# Tuning a minibinder against a Janibacter terrae methyltransferase

The target was a class I SAM-dependent methyltransferase from Janibacter terrae.

Target sequence: MSDWGHRAGELSDEAIAAGEPTAWFERLYAEASSGAIGMPWSRTDPHPELARRAATRGPTLDGRAVVVGCGLAADVAFLAAQGWTTTGFDLSPSAIAEARRRHPALDLHVADLTDLPREWAGAFDLVVEIFTLQAVKARVRPTLATGVRSLLAPGGRRLAIQYRHDGSGSPQDGPPFAQTRDAMLALGQGLRLVSLDEVPGPLWVAEYTRDGDAPDR

Starting binder sequence: MTPKEKALEALGERFKPLVTPQRWSMFEDEFNYSFSDETFLEELDDLFDLAVYFLPGVDPEDIAEEVESLR

Predicted complex (target, then binder):
Amino acid sequence: MSDWGHRAGELSDEAIAAGEPTAWFERLYAEASSGAIGMPWSRTDPHPELARRAATRGPTLDGRAVVVGCGLAADVAFLAAQGWTTTGFDLSPSAIAEARRRHPALDLHVADLTDLPREWAGAFDLVVEIFTLQAVKARVRPTLATGVRSLLAPGGRRLAIQYRHDGSGSPQDGPPFAQTRDAMLALGQGLRLVSLDEVPGPLWVAEYTRDGDAPDR
Amino acid sequence: MTPKEKALEALGERFKPLVTPQRWSMFEDEFNYSFSDETFLEELDDLFDLAVYFLPGVDPEDIAEEVESLR
């Protein structure tokens, strides 16, 4: 029997206690790659809200997209199939190794939101972040959100999907940490909020935009 | 009801009262898009792992009992 669900809880607790709140993802994926547990989050389909929203918009000519915290890259594969020039990255080397095995043609990288390659600064017309920032405690999120913001080209858009806190229990109960409305606004600091939708799930689906270049105006 | 729908109902009857509404809602959401009606019975090991992850206050052996009963 696969056992990644129980193992994720143990590793997450240890990582949070150790002050390394994202390290548990790599340990979980590494254990799965060794065969000790089943492969976590093995979905092959994109998130339904990504798929639904992409159906109403295609990429512009030369449109570049990136998926932040891409895991096994189902969302990256989907965007590539829609015509985006896509990149995916995840902190976990083990997740990326498996994602490359599943998708040998995709542009996939090990990268840390706190120390991104300089060539990605302002490089992407679409930045997709699904369930990534909800995996860490609130005090770490502003640093990660700055990394996400840094990826946006002028006029670029960020699509964020997180679980929505429904008022029951503590917003500090996680991972995943369900997000309040104020938390979603804070994740978009430095960007213009285009929409913040309550979707069954319960989910927040947020779009933010970076203002276009101020050419000689 | 499909086997997927019966499974969610059975897990809910036993475990929904034992966790916060927030935890149950997140599990239910992940359940609905992680499994298809066509392959659900082939994916019961994945169901077990998903439930253990989202429902941490529930004894994994109790989850295993419910999942086994779905066969």

All structures and binding outcomes here were predicted by computation, not measured.

## 1. Q22R+S25I+Y53Q

On binder helix 2, Gln22 hydrogen-bonded to the backbone of target Arg164 and Asp166, and Ser25 rested on target Pro202. On helix 3, Tyr53 lay against target residues including Trp4, Trp24, Trp41 and Pro176.

In this variant, the binder's predicted hold was far weaker. No reliable bound arrangement emerged, and no single change could be blamed.

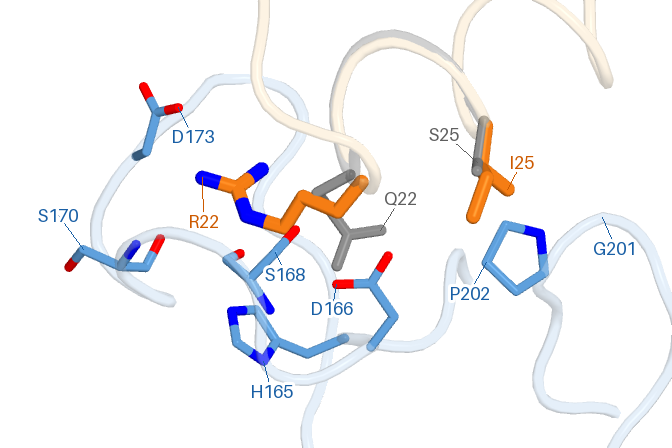
Q22R and S25I overlaid on the earlier pose near target Asp166 and Pro202, with old side chains gray, new ones orange and target residues blue. The close-ups each come from a single predicted structure, whose polar contacts are dashed; the text goes by what most predictions agree on, which may be fewer bonds.

## 2. Y53F

This change removed the hydroxyl from binder Tyr53, among the target's tryptophans. Versus the starting design, Y53F was predicted to bind about equally well, and it was not kept.

Phe53 still met target Ala8, Trp24, Trp41 and Pro176, though not Trp4 or Gly5. The ring probably mattered more than the hydroxyl.

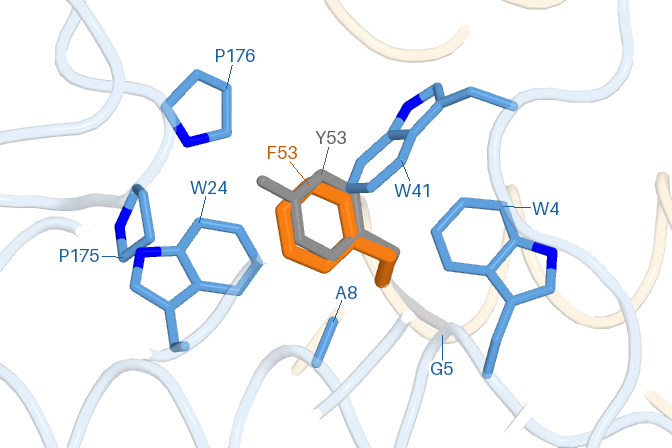
Y53F beside target Trp24, Trp41 and Pro176.

## 3. P21L+M26F+D49R

On binder helix 2, Pro21 touched target Ser168, and Met26 met target Tyr163 and Pro176. On helix 3, Asp49 lay by target Asp3 and Trp4.

Under these changes, computed affinity fell steeply. The binder had no dependable placement, so any benefit of a positive charge near target Asp3 could not be judged.

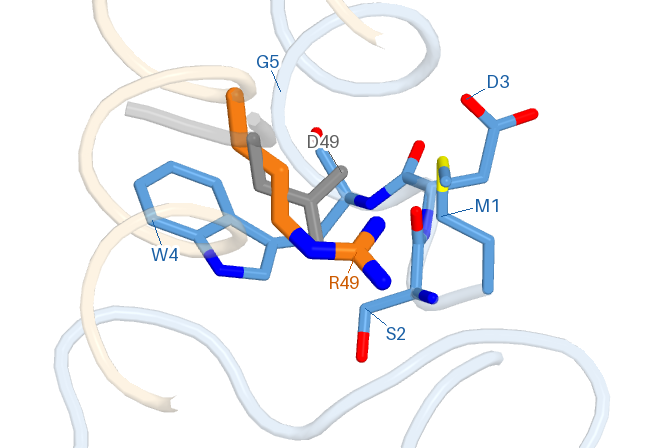
D49R overlaid on the earlier pose near target Asp3 and Trp4.

## 4. Q22N+F48Y

Binder Gln22 gripped the target loop around Asp166, while Phe48 on helix 3 grazed target Asp3. The variant's modelled hold was stronger, and it became the working design.

Asn22 kept the hydrogen bonds to target Arg164 and Asp166 and added one from its own backbone to Asp166, although binder Arg23 lost its salt bridge to target Asp173. Tyr48 still only grazed the target. The shorter amide may have fitted the loop better, but neither change was tested alone.

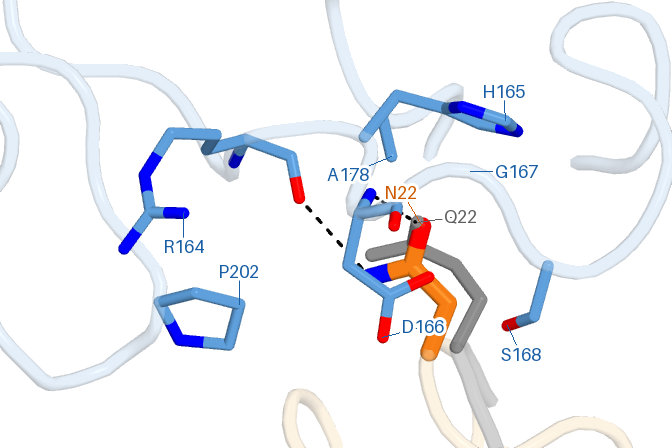
Q22N beside target Arg164, His165, Asp166 and Ser168.

## 5. D49L

Binder Asp49 hydrogen-bonded to the backbone of target Trp4, but sat near the like charge of target Asp3. Versus the working design, D49L was predicted to bind better and was carried forward.

Leu49 nestled against target Trp4, Pro40 and Trp41. Nearby, binder Tyr48 gained contact with target Trp4 and a hydrogen bond to the Gly5 backbone, while binder Val52 loosened. The gain likely came from removing repulsion and offering a nonpolar side chain to nonpolar rings.

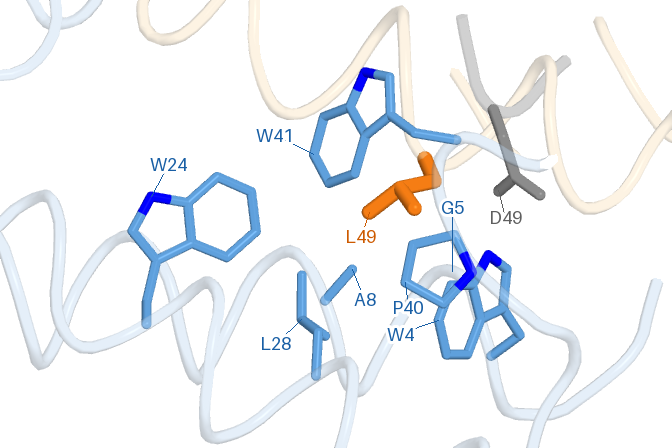
D49L among target Trp4, Pro40 and Trp41.

## 6. T20N+S25W+L49E

Thr20, in a binder loop, touched target Ser168; binder Ser25 met target Pro202; and binder Leu49 occupied the nonpolar patch. Under these changes, predicted affinity dropped sharply.

No convincing complex formed. Restoring a negative charge at 49 or adding bulk at 25 could each have been responsible.

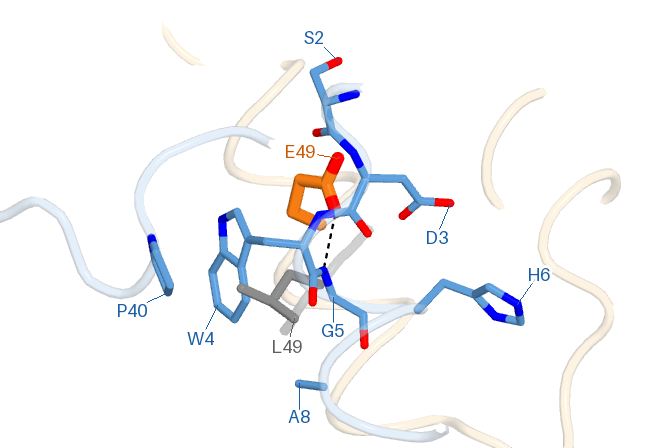
L49E near target Asp3, Trp4 and Pro40.

## 7. D29F+V52M+R71I

Asp29 on binder helix 2 hydrogen-bonded to target Tyr163. Binder Val52 skimmed target Gly5, Ala8 and Gly9, and the binder's terminal Arg71 had no lasting contact. In this variant, the predicted hold was weaker.

Phe29 reached target Leu203 but could not hydrogen-bond to Tyr163. Met52 settled on target Ala8 and Gly9, while binder Tyr48 lost its bonds to the backbone of target Gly5 and His6. Extra nonpolar contact apparently did not repay the polar losses.

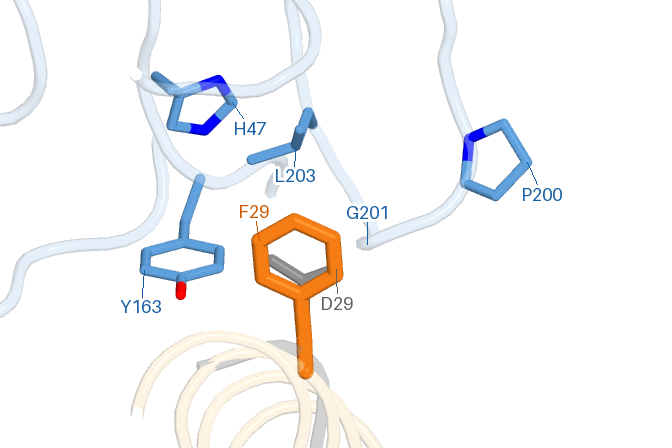
D29F near target His47, Tyr163 and Leu203.

## 8. M26Y

Binder Met26 lay against target Tyr163, Pro176 and Ala178. Versus the working design, M26Y was predicted to bind far worse.

This change alone left the binder without a credible docking position. The site probably needed flexible methionine and lacked room for a rigid ring, consistent with the earlier variant containing M26F.

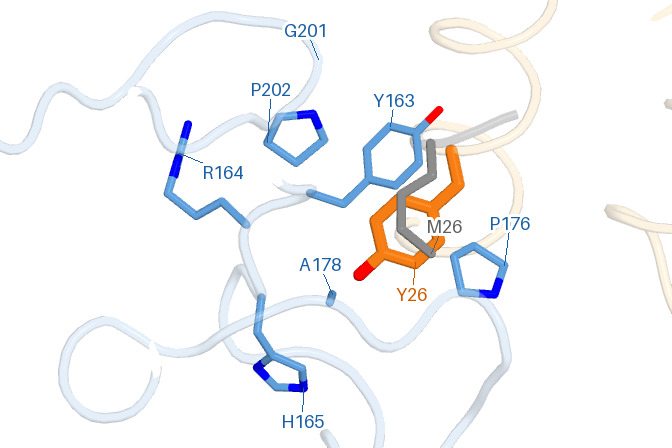
M26Y beside target Tyr163, Pro176 and Ala178.

## 9. P21Y

Pro21, early in binder helix 2, rested on target Ser168. Under P21Y, computed affinity moved downward.

Tyr21 only brushed target Asp166 and Ser168. Proline's compact ring may have fitted more closely, or its restricted backbone may have steadied the start of the helix.

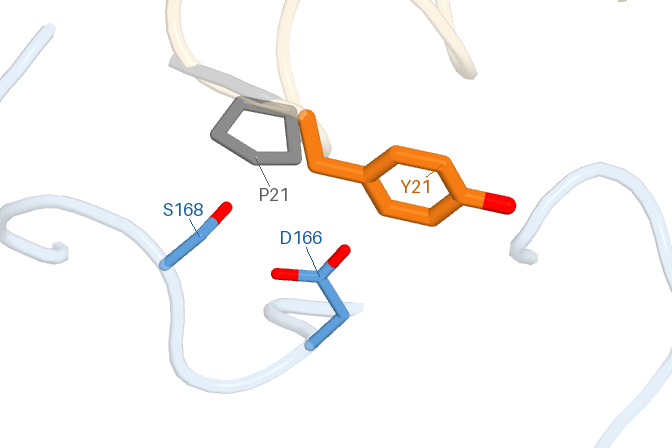
P21Y near target Asp166 and Ser168.

## 10. Y33A

Tyr33 on binder helix 2 covered target Arg43, His47 and Pro48 and hydrogen-bonded to Arg43. In the Y33A variant, the modelled hold was weaker.

Ala33 retained only a faint contact with target Arg43, suggesting that a methyl group was too short to replace the ring and its hydroxyl.

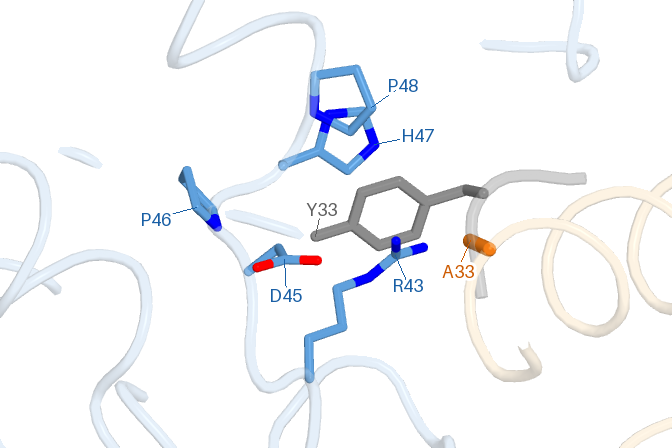
Y33A beside target Arg43, His47 and Pro48.

## 11. L49F+F54E+E68D

On binder helix 3, Leu49 met target Trp4, Pro40 and Trp41, and Phe54 met target Tyr163 and Pro176. On helix 4, Glu68 touched target Met1. The variant was predicted to bind about as well as the working design and was not adopted.

Phe49 contacted target Trp4, Ile37 and Pro40, and Asp68 hydrogen-bonded to the target's Met1 backbone. Glu54 scarcely reached target Pro176, and binder Glu30 lost its bond to target Tyr163. Gains and losses may have cancelled.

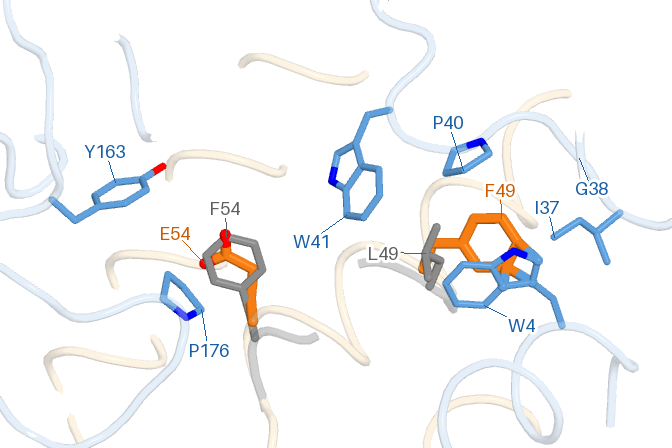
L49F and F54E with target Trp4, Ile37, Pro40, Tyr163 and Pro176.

## 12. M26Y+Y53L

Binder Met26 sat by target Tyr163, while binder Tyr53 now contacted target Trp24, Phe25, Trp41, Pro175 and Pro176. Under this pair, predicted affinity fell a long way.

The binding geometry was unresolved. Because M26Y had done the same alone, the result revealed little about Leu53.

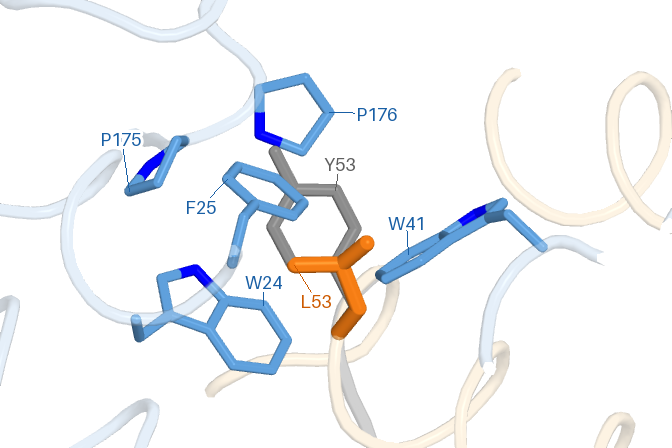
Y53L overlaid on the earlier pose near target Trp24, Phe25 and Trp41.

## 13. D29H+L50M+G57S

Binder Asp29 hydrogen-bonded to target Tyr163, Leu50 on helix 3 grazed target Trp41, and Gly57 in a binder loop had no stable contact. The variant's predicted hold was stronger, and it became the working design.

His29 hydrogen-bonded to target His47 while lying against Tyr163, Gly201 and Leu203. Met50 made fuller contact with target Trp41, and Ser57 stayed uninvolved. Unlike phenylalanine, histidine offered both a ring and hydrogen bonding, a plausible advantage, though the changes were not separated.

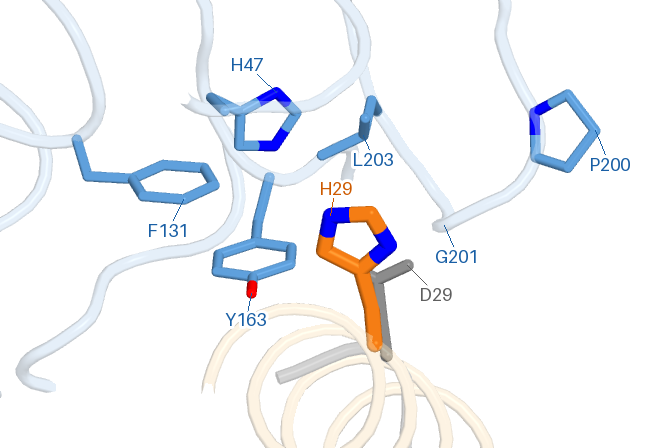
D29H among target His47, Tyr163, Gly201 and Leu203.

## 14. S25V

Binder Ser25 rested on target Pro202. Versus the working design, S25V was predicted to bind far worse.

Val25 still touched that proline, but binder Met26 lost its backbone hydrogen bond to target Tyr163, and binder His29 switched its bond from target His47 to Tyr163. The branched side chain may have nudged helix 2 out of place, which would also fit the variants containing S25I and S25W.

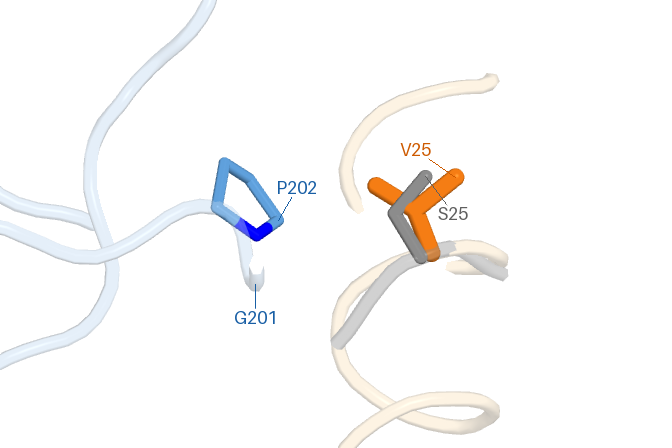
S25V beside target Gly201 and Pro202.

## 15. Y48F+L49D+E61D

Binder Tyr48 hydrogen-bonded to the backbone of target Gly5; binder Leu49 met target Trp4, Ala8, Leu28 and Pro40; and Glu61 on helix 4 touched target His6. Under these changes, computed affinity dropped steeply.

Phe48 lost that bond and touched target Met1, while Asp61 had no steady partner. Asp49 made new hydrogen bonds but again sat near target Asp3. Repulsion and lost nonpolar contact probably contributed, mirroring D49L.

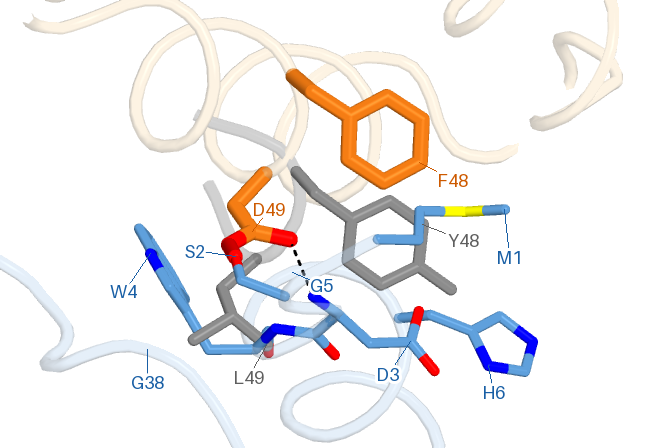
L49D and Y48F near target Met1, Ser2, Asp3 and Trp4.

## What this target wants from a binder

The best design was variant 13, carrying Q22N+D29H+F48Y+D49L+L50M+G57S. It was predicted to bind far better than the start, with a confidently modelled interface.

Final sequence: MTPKEKALEALGERFKPLVTPNRWSMFEHEFNYSFSDETFLEELDDLYLMAVYFLPSVDPEDIAEEVESLR

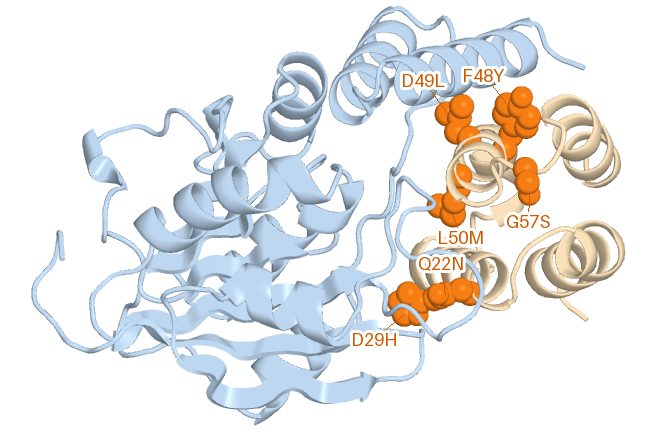
The final complex, with the target pale blue, the binder pale orange and side chains that differ from the start as orange spheres.

Binder helices 2 and 3 carried most of the interface. On helix 2, the predictions favored close fit: compact Pro21, small Ser25 against target Pro202, flexible Met26 by target Tyr163, and large Tyr33 over target Arg43 and His47. Asn22 and His29 supplied hydrogen bonds to the target's Asp166 loop and His47, respectively, although both arrived with other changes.

On helix 3, the predictions favored nonpolar side chains facing the target's tryptophans. The clearest case was leucine at 49, while either tyrosine or phenylalanine served at 53. Binder Tyr48, Met50 and Phe54 also made contacts, but their separate contributions were untested.

The predictions argued against negative charge at binder position 49, branched or bulky residues at 25, aromatic rings at 26, tyrosine at 21 and trimming Tyr33 to alanine.